Designing a minibinder for a bacterial HAD family hydrolase

An arginine, long and positively charged, projects from a helix in the middle of this site on a bacterial HAD family hydrolase. Facing it is an 81-residue minibinder. Every structure and binding effect described here is inferred by computation, and none is an experimental observation.

Target: MIKVITFDLDDTLWDIGPVITKANRLMLVWMQQHAPKFSETYDHQGIDALRDEIWQQQPQLKHDLSQIRIALIQLGLERCGYPFAASLAQAAFEVYFSARNDVLLFDGAQQQLQALGKHYTVGALTNGNADLQRVGLDHLFDFYFSSAQVGVSKPDPKFFDAALQHTGLPPQAFIHIGDHPQHDIAGAQAAGMHTIWMNPNNAVWPAGQTTPSQEIQNLHQLSDAVAKIHGH

Starting binder: MARFRLRFLGRDYDLDSPELAAFFIGVMYFGSPEMPISPEDVDEFIREYAPRGYPVEDEEENEEILENLYGDDFSLELIEE

Backbone model:
Amino acid sequence: MIKVITFDLDDTLWDIGPVITKANRLMLVWMQQHAPKFSETYDHQGIDALRDEIWQQQPQLKHDLSQIRIALIQLGLERCGYPFAASLAQAAFEVYFSARNDVLLFDGAQQQLQALGKHYTVGALTNGNADLQRVGLDHLFDFYFSSAQVGVSKPDPKFFDAALQHTGLPPQAFIHIGDHPQHDIAGAQAAGMHTIWMNPNNAVWPAGQTTPSQEIQNLHQLSDAVAKIHGH
Amino acid sequence: MARFRLRFLGRDYDLDSPELAAFFIGVMYFGSPEMPISPEDVDEFIREYAPRGYPVEDEEENEEILENLYGDDFSLELIEE
């Protein structure tokens, strides 16, 4: 009955916190070197104001982490008087985006994705902007949907509908795997999917939420967890 | 065991190394151009990330970025080795 396995990406297949930290640092250093007027003009409050202005004008960008970043940098660069602000914003974003995709996979990620792909359709469902080609995992996924593409974010059930519509399968044929108790687990369960909670740090399940179908601490446990749901 | 005095957005914290790593990760993740943060968010960053046991990496570089970005709203000092 299970036919589709979907994965969250950040903090499910790799540890993203340190990666994003480095990516943001590298971009900010690059901005200090290549656009010093921007860095001198915009402290954290100035950046917040640029972002809020973009959100007021283009509220749909709240779901598109790449485009909101590009847009706010471009707006700030234009106001500082930089020629070719759009190209300069894209270059700054590429510094960030290259580094944000330079991830170290959790042990077992590639092997488990390969093994599951032999028996299931495998998809990625993310609120982030990870690029599976740059990460080196694109060939292991049959489909990919991001919040930017769908126009809403997990846990909104409309996000999970993108996978249902793409496959033409009922939600009970799906297992969604993710680390976030609300975005991944509560969201997928509200859509009617089975769930596996990726919990490598042994966090306590939030009180008052319906528990996941299975819980794992590392990806080597994934095939057994899938089998328990499938054979049930 | 290293201890740090952090001042951030008008609040003072006394952090050990795992808590400082949690602060750097949280503030650089959530304080990025597309994500606003508040002074209250630091307690949440520490609760979420300190148990993950990240090492403090690139401390000097992170300090320089945060000093430039936050000015008088950020300072960090080692207070105990």
């Amino acid at each position: 009955m299970i036919k589709v396995i979907t994965f969250d990406l950040d903090d499910t297949l790799w540890d993203i916190g340190p990666v994003i930290t480095k990516a943001n640092r590298l971009m900010l250093v690059w901005m200090q070197q290549h656009a010093p007027k921007f860095s001198e003009t915009y402290d954290h409050q100035g950046i917040d104001a640029l972002r809020d202005e973009i959100w007021q004008q283009q509220p749909q960008l709240k779901h598109d982490l790449s485009q909101i970043r590009i847009a706010l940098i471009q707006l700030g660069l234009e106001r500082c008087g930089y020629p070719f602000a759009a190209s300069l914003a894209q270059a700054a974003f590429e510094v960030y985006f290259s580094a944000r995709n330079d991830v170290l996979l959790f042990d077992g990620a590639q092997q488990q994705l390969q093994a599951l792909g032999k028996h299931y359709t495998v998809g990625a469902l993310t609120n982030g902007n990870a690029d599976l080609q740059r990460v080196g995992l694109d060939h292991l996924f049959d489909f990919y949907f991001s919040s930017a593409q769908v126009g809403v974010s997990k846990p909104d059930p409309k996000f999970f509908d993108a996978a249902l519509q793409h496959t033409g399968l009922p939600p009970q044929a799906f297992i969604h795997i993710g680390d976030h108790p609300q975005h991944d687990i509560a969201g997928a369960q509200a859509a009617g999917m089975h769930t596996i909670w990726m919990n490598p740090n042994n966090a306590v399940w939030p009180a008052g939420q319906t528990t996941p179908s299975q819980e794992i601490q590392n990806l080597h446990q994934l095939s057994d967890a899938v089998a328990k749901i499938h054979g049930h | 065991m290293a201890r740090f005095r952090l001042r951030f957005l008008g609040r003072d914290y006394d952090l050990d190394s795992p808590e400082l790593a949690a602060f750097f990760i949280g503030v650089m993740y959530f304080g990025s151009p597309e994500m606003p943060i508040s002074p209250e968010d630091v307690d949440e960053f520490i609760r979420e990330y300190a148990p993950r046991g990240y090492p403090v990496e690139d401390e000097e570089e992170n300090e320089e970025i945060l000093e430039n970005l936050y000015g008088d709203d950020f300072s960090l000092e080692l207070i105990e080795e």

That arginine is target Arg25, which initially forms salt bridges with binder Asp58 and Glu61. The binder's first helix lies along target Ile16 to Arg25, the following loop reaches target Arg51 and Arg69, and its third helix runs toward target His44. Each variant is made from the current lead, at first the starting binder, and compared with it. Substituted residues are always the binder's.

Q: Phe24, in the first helix, grazes target Thr21, and Glu61 pairs with target Arg25. What would you expect from arginine in place of both?

A: Expect much weaker binding, with no reliable pose in the model. Arg61 would turn an attraction to target Arg25 into a repulsion, a plausible cause, though Arg24 may contribute. The starting binder stays.

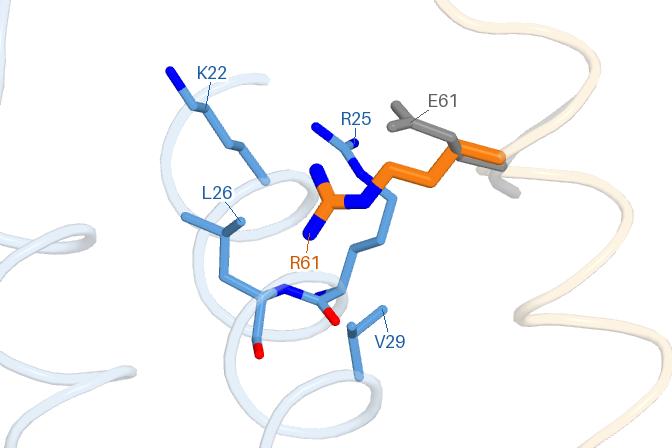
Arginine in place of Glu61, overlaid on the earlier pose near target Lys22, Arg25 and Val29, with the old side chain gray, the new one orange and target residues blue. Throughout, dashed lines are the polar contacts of just the one model drawn; some don't hold up in repeat predictions, and the text doesn't count them.

Q: Loop residue Pro36 rests on target Arg51, and Asn68, in the third helix, brushes target Gln32. With lysine in place of Pro36 and arginine in place of Asn68, should binding be worse?

A: No, it is predicted to be far better, and this becomes the current lead. Lys36 lies against target Asp48, whose charge it complements, and Arg68 reaches target Gln32. Binder Ile25 gains target Pro18, and binder Met35 gains a backbone hydrogen bond to target Arg51. Longer reach may help, but neither substitution can be credited alone.

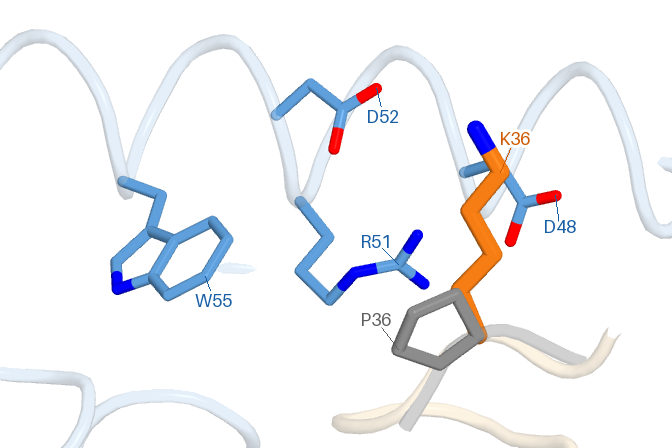
Lysine in place of Pro36, with target Asp48, Arg51, Asp52 and Trp55.

Q: Loop residue Pro33 sits against target Met27, Arg69 and Leu72, while Glu61 now only skims target Arg25. What is your verdict on lysine in place of Pro33 with aspartate in place of Glu61?

A: Strongly unfavourable in the prediction, which finds no convincing pose. Lysine probably suits neither the greasy patch nor the positive charge of target Arg69, and aspartate shortens the reach of position 61. The variant is dropped.

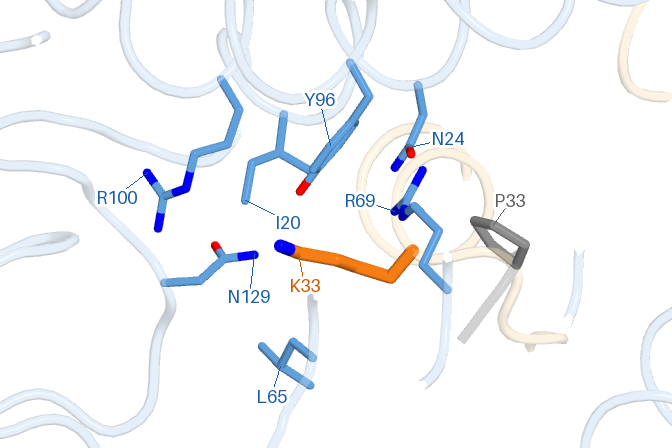
Lysine in place of Pro33, overlaid on the earlier pose near target Asn24, Leu65 and Arg69.

Q: Beside that same Pro33, Glu34 touches target Ile68 and forms a salt bridge with target Arg69. True or false: phenylalanine in place of both would favour binding.

A: True, as modelled, and this becomes the current lead. Phe33 keeps proline's partners and adds target Leu28 and Ile73, while Phe34 meets target Leu65. Burying more nonpolar surface seems to outweigh losing the salt bridge and binder Met35's backbone bond.

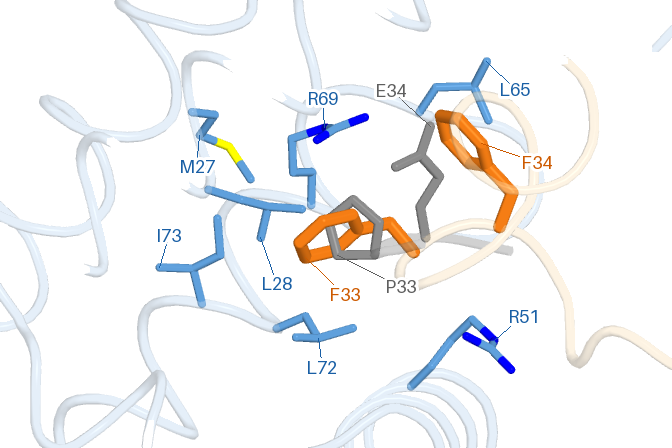
Phenylalanine in place of Pro33 and Glu34, with target Met27, Leu28, Leu65, Arg69, Leu72 and Ile73.

Q: Met28, in the first helix, lies on target Thr21 and Arg25, with a backbone hydrogen bond to target Asn24. Glu61 still skims target Arg25. Is glutamate in place of Met28, with aspartate in place of Glu61, worth synthesizing for tighter binding?

A: No, it is predicted to bind far worse, without a dependable pose. Even near an arginine, burying a charge at position 28 may be costly, although Asp61 could also be responsible.

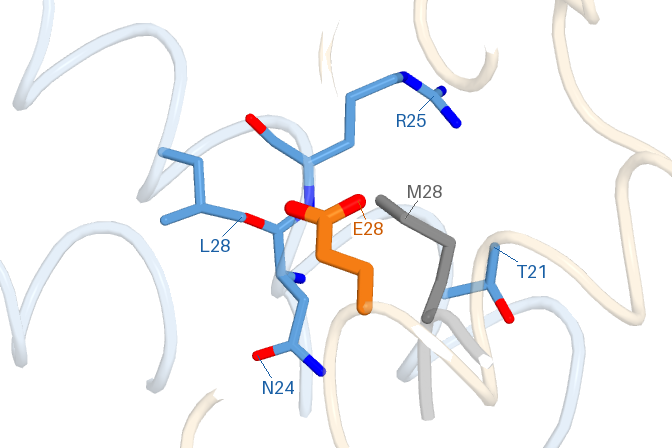
Glutamate in place of Met28, overlaid on the earlier pose near target Thr21, Asn24, Arg25 and Leu28.

Q: Met35 grazes target Asp48 and Arg51, Pro55 has no lasting target contact, and Asn62 hydrogen-bonds to target Arg25. Would arginine in place of Met35, glutamate in place of Pro55 and valine in place of Asn62 leave binding unaffected?

A: No, predicted binding rises, and all three are carried forward. Arg35 and Val62 touch the target only lightly, and Glu55 has no stable partner. However, binder Glu57 gains a salt bridge with target Lys22, and binder Met28 settles against target Asn24. The benefit may therefore be indirect, through the seating of nearby residues.

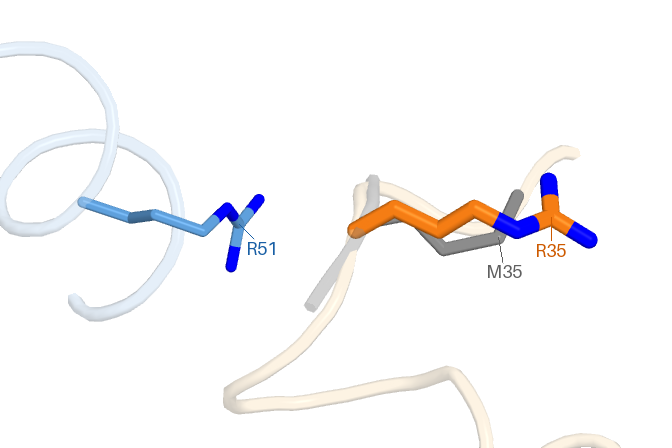
Arginine in place of Met35, with target Arg51.

Q: Leu9 brushes target His44, Ile25 covers target Gly17 and Pro18, and Glu61 now lies against target Val29 and pairs with target Arg25. What would you expect from tyrosine in place of Leu9, serine in place of Ile25 and aspartate in place of Glu61?

A: Expect much weaker binding, as no trustworthy pose emerges. Serine probably leaves a nonpolar patch uncovered. Asp61 has also accompanied a large loss each time, though never alone.

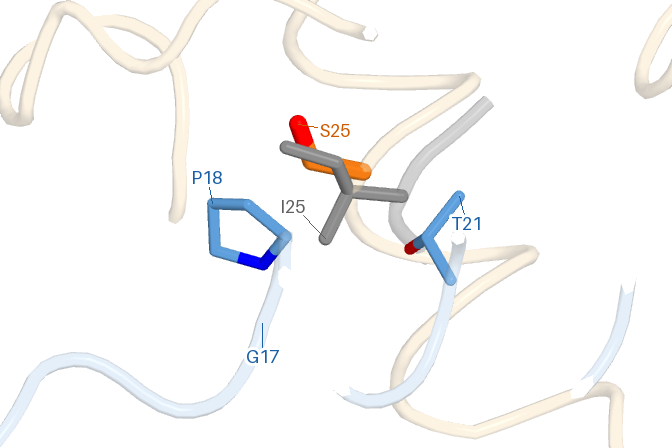
Serine in place of Ile25, overlaid on the earlier pose near target Gly17, Pro18 and Thr21.

Q: Loop residue Glu57 forms salt bridges with target Lys22 and Arg25, Glu61 pairs with that arginine too, and Ile65 rests on target Arg25 and Leu28. Should tryptophan in place of Glu57 and Ile65, with glutamine in place of Glu61, bind worse than the current lead?

A: Yes, far worse by prediction, with no credible pose. Two negative charges disappear opposite a positive patch, and the bulky rings may crowd the interface.

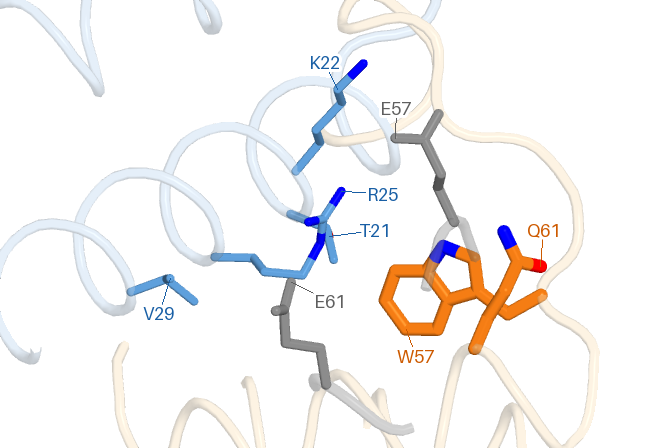
Tryptophan in place of Glu57 and glutamine in place of Glu61, overlaid on the earlier pose near target Lys22, Arg25 and Val29.

Q: Met28 fits against target Thr21, Asn24 and Arg25, while Glu57 bridges target Lys22 and Arg25. What is your verdict on phenylalanine in place of Met28 with leucine in place of Glu57?

A: Very unfavourable; computed binding falls sharply and the binder shifts. Leu57 finds no steady partner, Phe28 keeps its backbone bond but no longer packs against target Asn24, and binder Phe33 loses target Ile73. The missing salt bridges and a more rigid side chain at 28 could both matter.

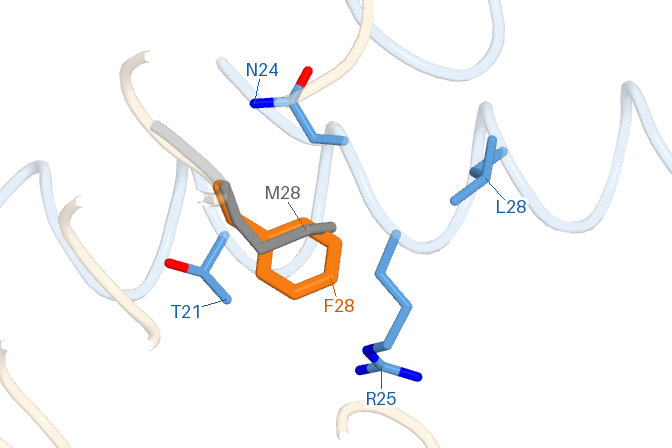
Phenylalanine in place of Met28, with target Thr21, Asn24, Arg25 and Leu28.

Q: Loop residue Ser32 makes a backbone hydrogen bond to target Arg51, and Arg35 skims target Asp48 and Arg51. True or false: glycine in place of Ser32 with leucine in place of Arg35 would favour binding.

A: False; predicted binding is much weaker, with no reliable pose. The contacts hardly explain this, though glycine might loosen the loop that carries binder Phe33.

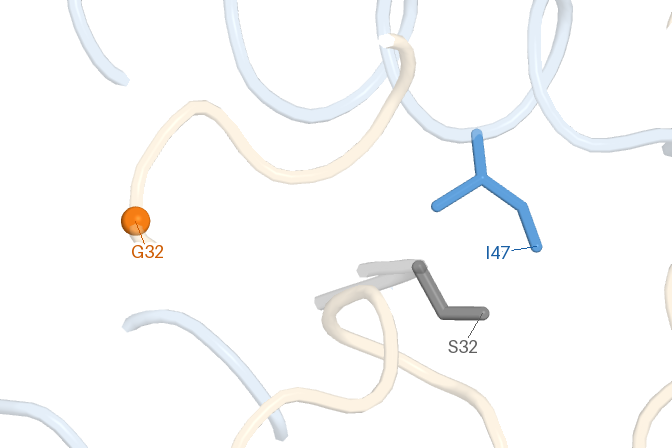
Glycine in place of Ser32, overlaid on the earlier pose near target Ile47.

Q: Met28 lies across target Thr21, Asn24 and Arg25, and Ser32 bonds to target Arg51. Is glutamine in place of Met28, with proline in place of Ser32, worth synthesizing?

A: No, it is predicted to bind worse. Pro32 keeps the backbone bond and adds target His44 and Ile47. Gln28 also keeps its backbone bond but packs only against target Thr21, making the polar replacement the likelier cause.

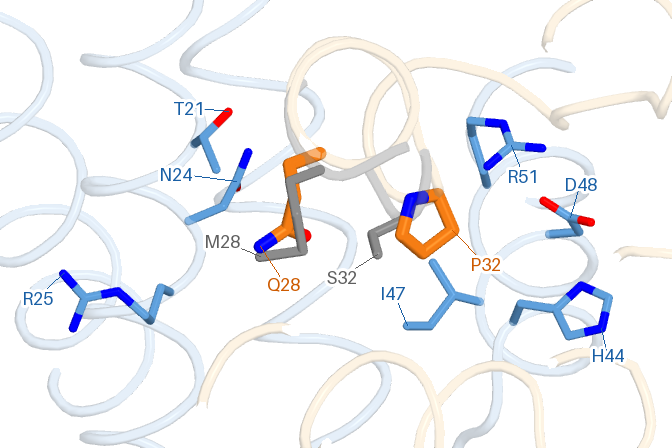
Glutamine in place of Met28 and proline in place of Ser32, with target Thr21, Asn24, Arg25, His44, Ile47 and Arg51.

Q: Phe33 nestles among target Met27, Leu28, Ile47, Arg69, Leu72 and Ile73, and Glu57 pairs with target Lys22 and Arg25. Would aspartate in place of Phe33 with proline in place of Glu57 leave binding unaffected?

A: No, modelled binding drops steeply and the pose moves. Asp33 merely brushes target Arg51 and Arg69, and Pro57 grazes target Arg25. With lysine also faring badly at 33, the pocket seems to prefer nonpolar bulk to either charge, though the lost salt bridges probably hurt too.

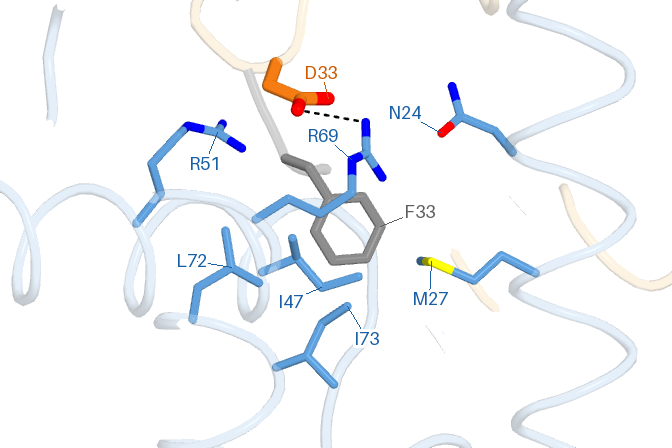
Aspartate in place of Phe33, with target Met27, Ile47, Arg51, Arg69, Leu72 and Ile73.

Q: Met28 touches target Thr21, Asn24 and Arg25. Leu69, in the third helix, rests on target Asp43 and shares a backbone-to-backbone hydrogen bond with target His44. What would you expect from leucine in place of Met28 with serine in place of Leu69?

A: Expect far weaker binding in the model. Both backbone bonds survive, but Leu28 packs only against target Thr21, and Ser69 loses target Asp43. Branched leucine may lack methionine's reach, and serine may be too small.

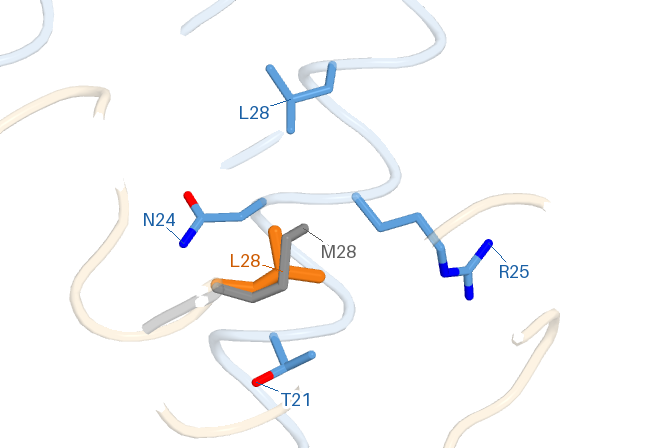
Leucine in place of Met28, with target Thr21, Asn24, Arg25 and Leu28.

Q: Tyr54 lies on target Asp15 and Pro18, hydrogen-bonding to the aspartate. Ile65 touches target Arg25 and Leu28, and Leu69 touches target Asp43 and His44. Should phenylalanine in place of Tyr54 and Leu69, with leucine in place of Ile65, bind worse?

A: No, it is predicted to bind about the same, so the current lead stays. Phe54 keeps the packing without the hydrogen bond, Leu65 adds target Val29, and Phe69 spreads onto target His44 and Ile47. Binder Arg68 loses target Ser39, so gains and losses may cancel.

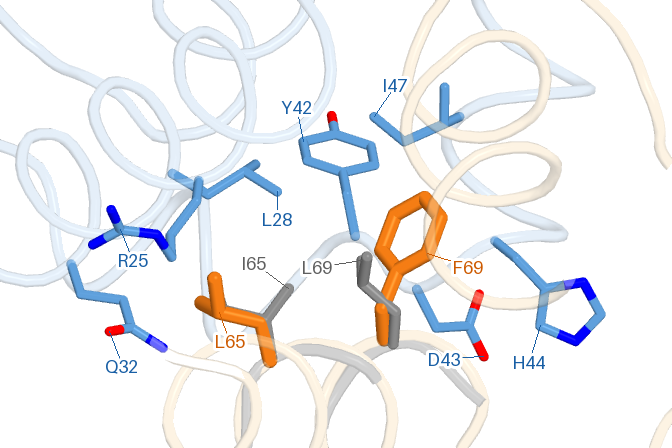
Phenylalanine in place of Leu69 and leucine in place of Ile65, with target Arg25, Leu28, Asp43, His44 and Ile47.

Q: Tyr29, in the first helix, covers target Ile16, Gly17 and Ile20. Ser32 bonds to target Arg51, and Arg35 skims it and target Asp48. What is your verdict on serine in place of Tyr29, proline in place of Ser32 and glycine in place of Arg35?

A: Neutral; predicted binding is flat, and the variant is not kept. Ser29 and Gly35 make only glancing contacts, while Pro32 keeps the backbone bond and meets target His44. Either the tyrosine and arginine contribute little or proline compensates.

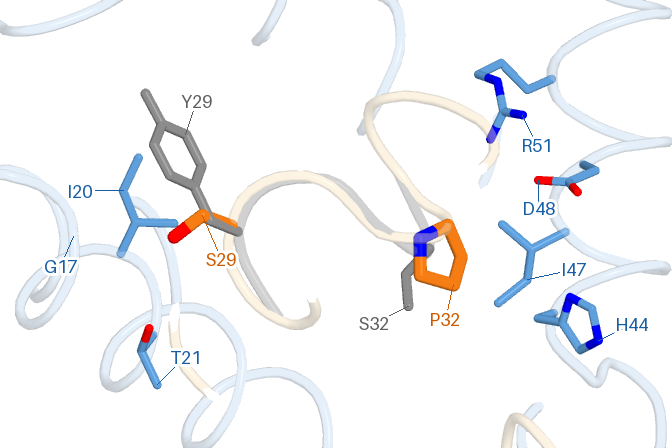
Serine in place of Tyr29 and proline in place of Ser32, with target Gly17, Ile20, His44 and Arg51.

Q: Lys36 lies against target Asp48, and Glu57 pairs with target Lys22 and Arg25. True or false: methionine in place of Lys36 with lysine in place of Glu57 would favour binding.

A: False; the model predicts a large loss and finds no convincing pose. Lys57 would face two positive residues, and Met36 offers no charge to complement target Asp48.

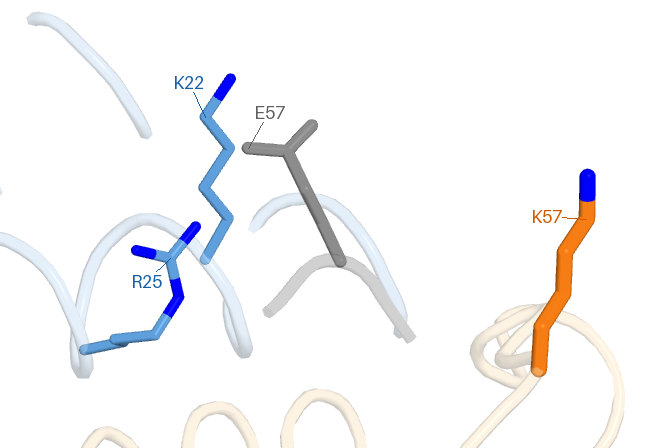
Lysine in place of Glu57, overlaid on the earlier pose near target Lys22 and Arg25.

Q: Leu9 brushes target His44, and Tyr70, in the third helix, rests against it. Is histidine in place of Leu9, with phenylalanine in place of Tyr70, worth synthesizing?

A: No, it is predicted to bind far worse, with no dependable pose. These modest contacts do not explain the loss, though an effect on the binder's own fold is possible.

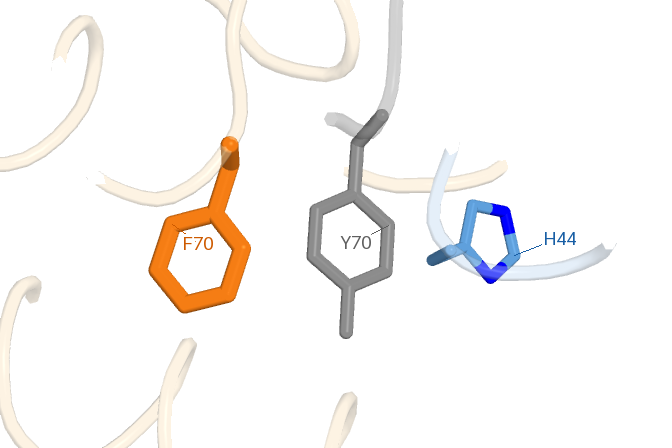
Phenylalanine in place of Tyr70, overlaid on the earlier pose near target His44.

The best design overall is the current lead, which carries Phe33, Phe34, Arg35, Lys36, Glu55, Val62 and Arg68. It is predicted to bind far better than the starting binder, with a confidently modelled interface.

Final binder: MARFRLRFLGRDYDLDSPELAAFFIGVMYFGSFFRKISPEDVDEFIREYAPRGYEVEDEEEVEEILERLYGDDFSLELIEE

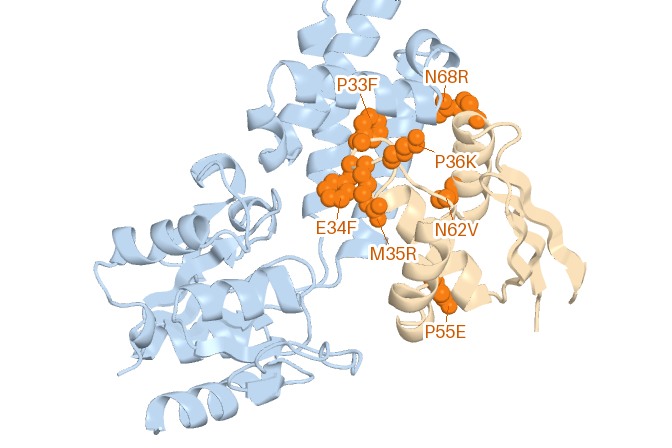
The final complex, with the target pale blue, the binder pale orange and side chains that differ from the start shown as orange spheres.

Because substitutions always come in groups, preferences at single positions are inferences. The predictions favour an acidic cluster, binder Glu57, Asp58 and Glu61, facing target Lys22 and Arg25. They also favour large nonpolar side chains at binder positions 33 and 34, the first filling the pocket around target Met27, Leu28, Leu72 and Ile73, the second covering target Leu65. Along the binder's first helix, they favour Ile25 over target Gly17 and Pro18, and flexible, nonpolar Met28 against target Thr21, Asn24 and Arg25. At the edges, long, positive binder Lys36 and Arg68 suit target Asp48 and Gln32, respectively.

Binder positions 29, 54, 65 and 69 appear more forgiving, although the last three seem to want hydrophobic bulk. The predictions argue against removing or reversing the charge at 57 or 61, shortening Glu61, putting a charge at 33 or replacing Met28. They also suggest caution with glycine at 32 and with changes to binder Leu9 or Tyr70.